The surface that this nanobody covered was a patch of loops on an archaeal protein containing a blue (type 1) copper domain. The patch offered nonpolar side chains to lean against, along with polar side chains and backbone groups for hydrogen bonding. All structures here are computed, and each outcome is a predicted change in binding that was never measured.

Target sequence: MLLLASTMIGCIGGDDDTSSETTDDDGETPQSNNVDITGFAFSPETLTISVGDTVTWTNKESATHTATADDGEFDSGNLGNGDTFSHTFTTAGTYTYYCKIHPSMTATIIVE

Starting nanobody: EVQLVESGGGLVQAGGSLRLSCVASGITISGRILAWYRQPPGNERDWVATIDSSGKYYADSVKGRFTVSRDNAKNTLYLQMNSLEPEDTATYYCWDNDRDIWGQGTLVTVSS

Predicted starting complex, target first:
């Protein structure tokens, strides 16, 4: 019944461990910092991570997208369907970014 | 050599309409990710519209008034601009995502 808190507005965080078929696998760290690109949006739109964490973007749709930082911290280039991009954040701060192809798609990484 | 050449700019009164053209050579525009940007006098270049294989996308400021389209047989990208406002005054550029190439621009001036 853990779904009350776990399925907040499409966030991949909110870890309830309800459907944990892969809970202990080394490939799925407890801080799974994934951003899915789907519905012409970044999900979650705001992701909070710790200094030293790596974020992975995955494009889940057929349209090509990018994850491009406003300040130049990172730029994935074109991500086709199923493509991924990862970036490790070593400095605390707020990193806004957007899709260069569809610039109304915006999002934020908060590094604490 | 790949070139994008815009045309169709000019002086128009508020409430009027213009259609901009961007003729491509050296690439075939079918299926490509193409966009219109504009640079208002003394300001940065702003995104206007994108067309790709999945659809058409617009900045909020032009939604409902501007339409992007392409004619594959003429290798031409269009921007139909209706209900023009003085704030639409800018040099308009077409952009090809894959080659990261811009046209020379065409000036649109909307008088009040």
């Amino acid at each position: 019944m853990l779904l009350l808190a776990s399925t907040m507005i499409g966030c991949i965080g909110g870890d309830d461990d309800t459907s944990s078929e892969t809970t202990d696998d080394d490939g799925e760290t407890p801080q799974s910092n994934n951003v899915d690109i789907t519905g012409f949006a970044f999900s979650p739109e705001t992701l909070t991570i710790s200094v030293g964490d790596t974020v992975t973007w995955t494009n889940k749709e057929s349209a090509t997208h990018t994850a491009t930082a406003d300040d130049g911290e990172f730029d994935s280039g074109n991500l086709g369907n199923g493509d991924t991009f990862s970036h490790t954040f070593t400095t605390a701060g707020t990193y806004t970014y957007y899709c260069k192809i569809h610039p109304s798609m915006t999002a934020t990484i908060i590094v604490e | 050599e790949v070139q994008l050449v815009e045309s169709g700019g000019g002086l128009v009164q508020a409430g009027g309409s213009l259609r901009l053209s961007c003729v491509a050579s050296g690439i075939t525009i079918s299926g490509r990710i193409l966009a219109w940007y504009r640079q208002p006098p003394g300001n940065e270049r702003d995104w206007v519209a994108t067309i790709d294989s999945s659809g058409k996308y617009y900045a909020d400021s032009v939604k409902g008034r501007f339409t992007v389209s392409r004619d594959n047989a003429k290798n031409t990208l269009y921007l139909q601009m209706n209900s023009l406002e003085p704030e639409d005054t800018a040099t308009y550029y077409c952009w090809d995502n894959d080659r990261d190439i811009w046209g020379q621009g065409t000036l649109v001036t909307v008088s009040s």

Residues are numbered sequentially along each chain, without an antibody numbering scheme. Each round made substitutions in the baseline, the best design up to that point.

Round 1 made D52I in the nanobody's CDR2, where Asp52 had formed a hydrogen bond with the target's His102. The predicted effect was strongly negative. The variant could not be placed on the target with confidence. Isoleucine has no polar side-chain atoms, so the loss of hydrogen bonding was a likely cause.

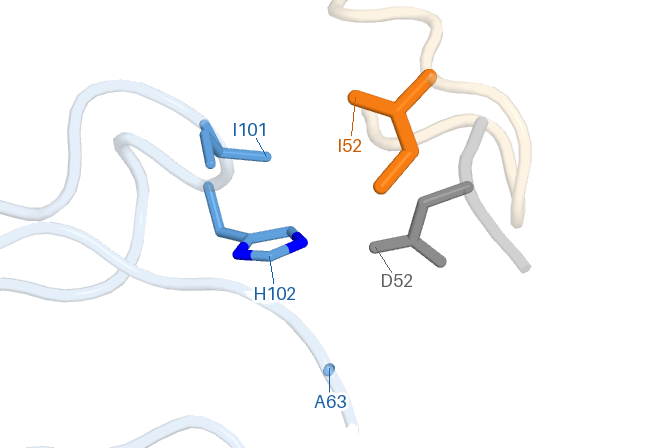
D52I near the target's Ala63, Ile101 and His102, with the old side chain gray, the new one orange and target residues blue. These views use one predicted model apiece and draw its polar contacts as dashes; some don't hold up in repeat predictions, and the text doesn't count them.

Round 2 introduced S54M in the same loop, replacing a serine that only grazed the target's Phe40 and Ala63. The score was essentially unchanged, and the baseline stayed. Methionine did rest against Ala63, which suggested that there was room for a longer neutral side chain but little reward for filling it.

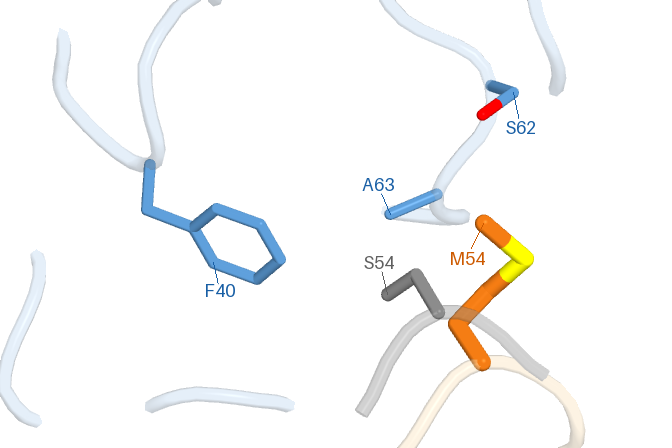
S54M beside the target's Phe40, Ser62 and Ala63.

In round 3, S54K replaced the same lightly engaged serine. The modelled interaction got much weaker, and no reliable binding arrangement emerged. Since the similarly long methionine had been tolerated, lysine's positive charge was a more plausible culprit than its size.

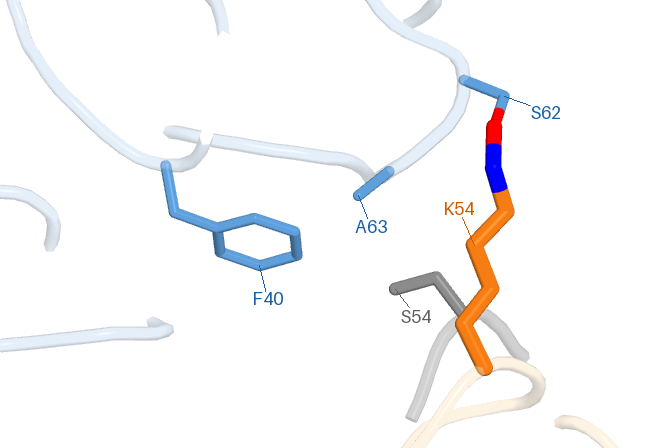
S54K with the target's Phe40, Ser62 and Ala63.

Round 4 tested D52N, exchanging the aspartate bonded to the target's His102 for its amide counterpart. This was a large predicted loss, with no dependable model of the complex. Asparagine keeps the shape of aspartate and can still form hydrogen bonds, but it is neutral and swaps an acceptor oxygen for a donor group. The position therefore appeared to need the carboxylate itself.

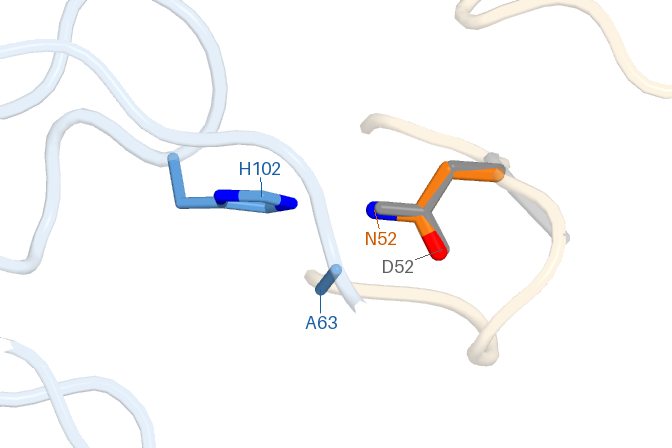
D52N near the target's Ala63 and His102, with the variant superimposed on the earlier design's pose.

Round 5 made Y57A in CDR2, removing a ring that had lain against the target's Phe40 and His102. The variant was inferior by the score. Alanine just brushed His102 and no longer reached Phe40, so the ring had probably been providing useful cover for these two side chains.

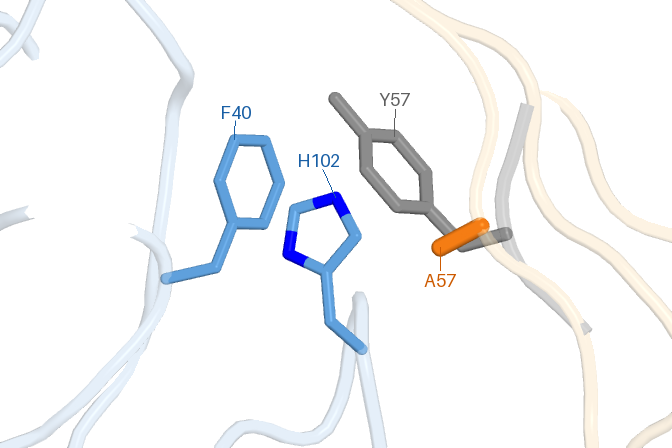
Y57A alongside the target's Phe40 and His102.

Round 6 moved to CDR1 with I33N. The nanobody's Ile33 had nestled against the target's Thr64 and Ile101. The substitution was expected to hurt badly, and the nanobody's placement became uncertain. A polar amide is costly to bury without hydrogen-bond partners, which likely made it a poor neighbour for the hydrocarbon of Ile101.

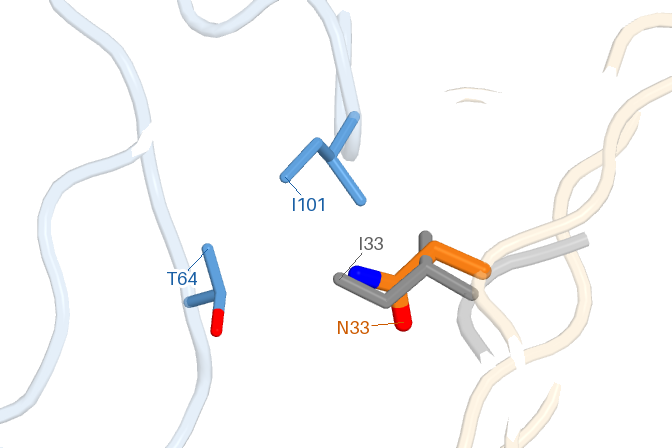
I33N next to the target's Thr64 and Ile101.

In round 7, T50I replaced a CDR2 threonine that was hydrogen-bonded to the backbone of the target's Ile101. The predicted effect was sharply negative, and no trustworthy complex resulted. Isoleucine keeps threonine's branching but has an ethyl group in place of the hydroxyl, so either the lost polarity or the added bulk could have been responsible.

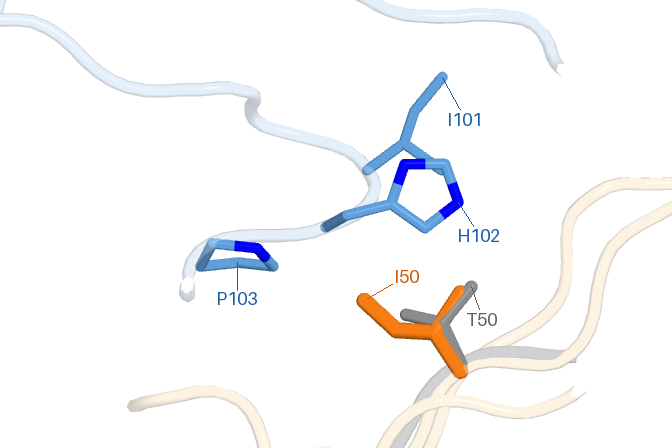
T50I near the target's Ile101, His102 and Pro103, with the variant overlaid on the earlier design's pose.

Round 8 combined I33L and S54A. Ile33 had sat against the target's Thr64 and Ile101, while Ser54 had skimmed Phe40 and Ala63. The modelled interaction got stronger, and both substitutions entered the baseline. Leu33 kept the same partners, and Ala54 lightly touched Ser62.

The surrounding contacts shifted as well. The nanobody's framework Tyr37 moved its hydrogen bond from the backbone of the target's Lys100 to that of Ile101, and framework Trp47 left Pro103 for Phe40 and His102. The nanobody's Thr50 lost its backbone bond to Ile101. The binder seemed to have settled into a slightly different seat, although this round could not apportion credit between the substitutions.

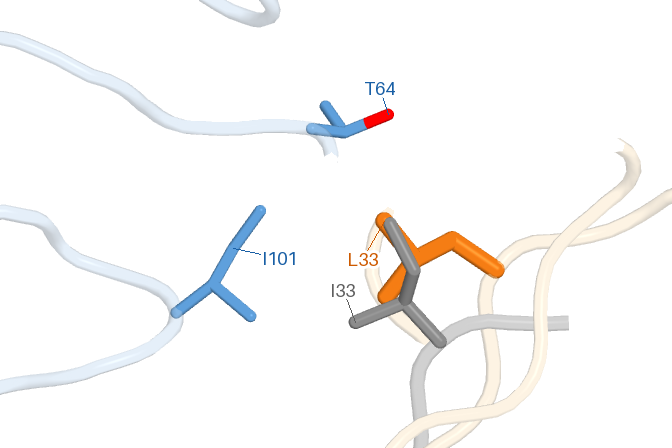
I33L with the target's Thr64 and Ile101.

Round 9 paired L33F with Y57F. Leu33 had contacted the target's Thr64 and Ile101, and Tyr57 by now lay against Phe40, Ser62 and Ala63, with a hydrogen bond to Ser62. The pair was far inferior by the score and gave no credible docked structure. A rigid ring might have crowded position 33, or the tyrosine hydroxyl might have been missed, and this variant alone could not tell which.

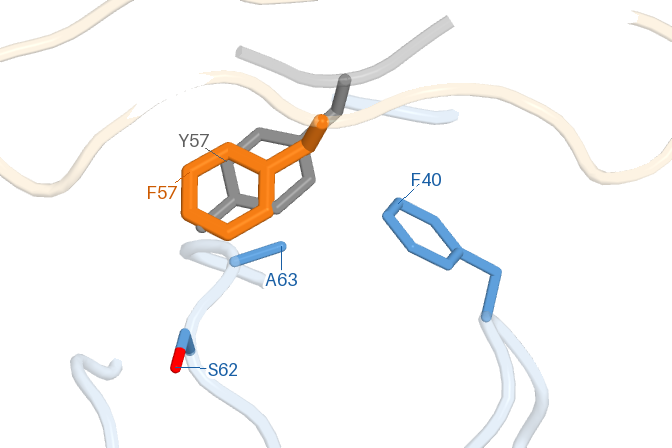
Y57F beside the target's Phe40, Ser62 and Ala63.

Round 10 made Y57F alone, on that same tyrosine bonded to the target's Ser62. The result was a predicted gain, and Phe57 was carried forward. Its ring stayed against Ser62 and Ala63 without the hydrogen bond, so perhaps the hydroxyl had cost more to strip of water than its bond repaid. This also pointed to L33F as the source of the previous round's loss.

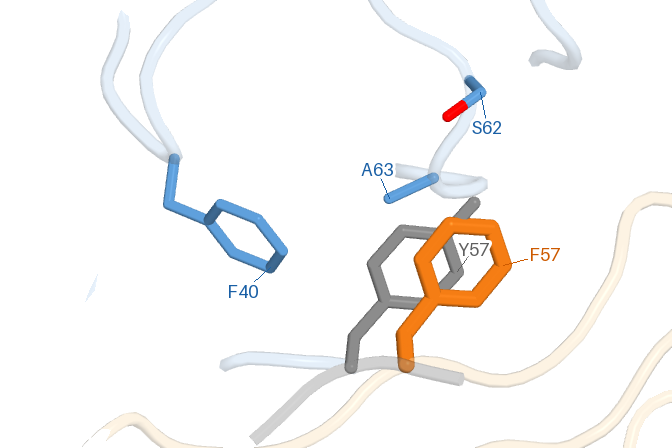
Y57F among the target's Phe40, Ser62 and Ala63.

Round 11 brought together T50L and D52H. In this baseline, Thr50 made only glancing contact with the target's Ile101 and His102, and Asp52 was hydrogen-bonded to Thr64. The modelled interaction became far weaker, leaving the binding geometry unresolved. Enlarging position 50 and removing the carboxylate at 52 had each accompanied losses before, so either could have contributed.

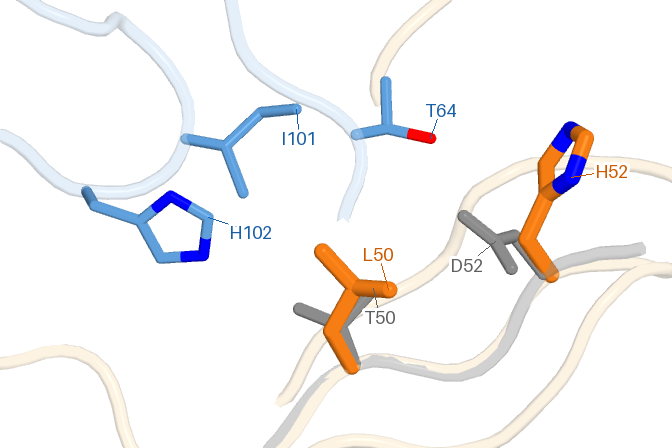
D52H and T50L near the target's Thr64, Ile101 and His102, with the variant placed in the earlier design's pose.

Round 12 turned to CDR3 with W95F, at a tryptophan that rested on the target's Lys100 and Ile101. This was expected to hurt greatly, and no convincing complex was obtained. Phenylalanine is still aromatic, so the broader indole was probably needed, either to cover the target or to support the nanobody's own loop.

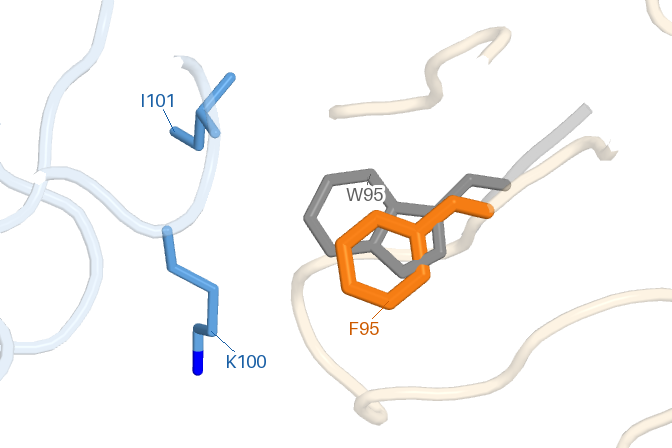
W95F by the target's Lys100 and Ile101.

Round 13 joined T50Q with W95E, changing both the threonine that skirted the target's Ile101 and His102 and the tryptophan lying on Lys100 and Ile101. The predicted loss was large. Gln50 formed a hydrogen bond with His102, and the nanobody's Ala54 and Asn97 gained packing against Ser62 and Ile101, respectively. Glu95, however, held no consistent contact, even with the oppositely charged Lys100. Losing the indole was a plausible cause, though the glutamine's effect was not isolated.

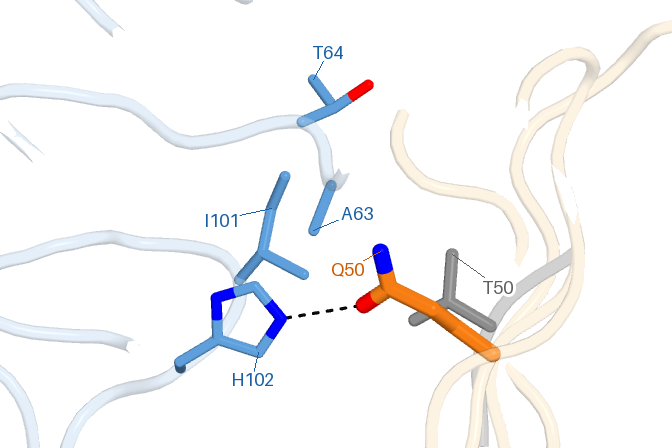
T50Q with the target's Ala63, Thr64, Ile101 and His102.

In round 14, F57W accompanied N97F. Phe57 had leaned on the target's Ser62 and Ala63, and Asn97 in CDR3 had been hydrogen-bonded to the target's Asn78. The predicted effect was heavily negative, with no well-defined placement for the nanobody. Both substitutions added bulk and N97F also removed a polar partner, so the blame could not be assigned to one.

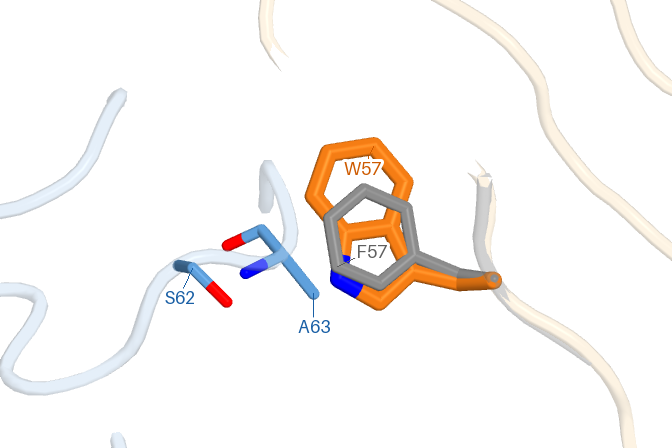
F57W near the target's Ser62 and Ala63, with the variant laid over the earlier design's pose.

Round 15 made L33I, restoring the original residue where leucine met the target's Thr64 and Ile101. The variant was much inferior by the score. Isoleucine kept both partners, the nanobody's Phe57 traded Ser62 for Phe40, and its Asn97 gained contact with Ile101. These contacts did not explain so large a loss. Leucine branches farther from the backbone, which may have suited this baseline better, and the result supported a role for I33L in round 8.

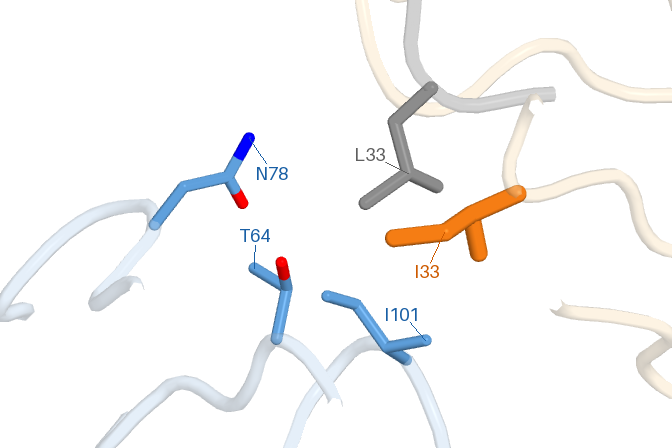
L33I with the target's Thr64, Asn78 and Ile101.

Round 16 tried D52E, lengthening the side chain that was hydrogen-bonded to the target's Thr64. The predicted effect was positive, and the substitution was kept. Glu52 bonded to both the side chain and the backbone of Thr64 and also packed against it. The nanobody's Ala54 settled onto Ser62, and Phe57 added contact with Phe40. The extra methylene probably gave the carboxylate better reach while preserving its charge.

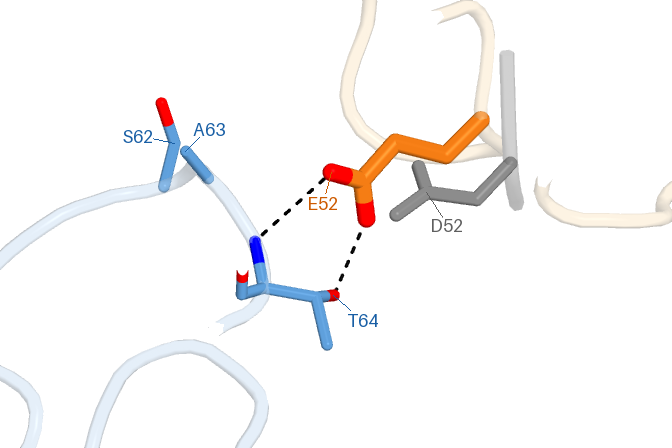
D52E beside the target's Ser62, Ala63 and Thr64.

That variant, carrying I33L, D52E, S54A and Y57F, was the best overall. It was far superior to the starting nanobody by the score, and its interface was predicted with confidence.

Final nanobody: EVQLVESGGGLVQAGGSLRLSCVASGITISGRLLAWYRQPPGNERDWVATIESAGKFYADSVKGRFTVSRDNAKNTLYLQMNSLEPEDTATYYCWDNDRDIWGQGTLVTVSS

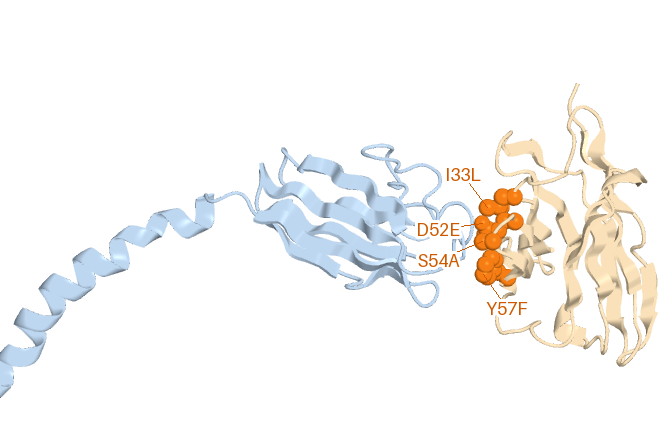
The whole final complex, with the target pale blue, the binder pale orange and side chains that differ from the start shown as orange spheres.

For this target, the predictions favored nonpolar cover around Ile101 and Phe40, combined with well-placed hydrogen bonds. The target's Ile101 was best met by leucine at binder position 33 and tryptophan at 95, with the binder's Tyr37 bonding to its backbone. The target's Thr64 was best served by a carboxylate at 52, preferably glutamate. Phenylalanine at 57 covered the target's Phe40, Ser62 and Ala63, and a small neutral alanine at 54 fitted beside Ser62. The binder's Trp47 against Phe40 and His102, and its Asn97 bonded to Asn78, completed the interface, although Trp47 and Tyr37 were never varied and Asn97 was never changed alone.

The predictions argued against a polar residue at 33, and probably an aromatic one, while even isoleucine fell well short of leucine. They also disfavored removing the carboxylate at 52, placing lysine at 54, stripping the ring from 57 or shrinking the tryptophan at 95. Position 50 was best left as threonine, since every variant with a larger side chain there was a predicted loss.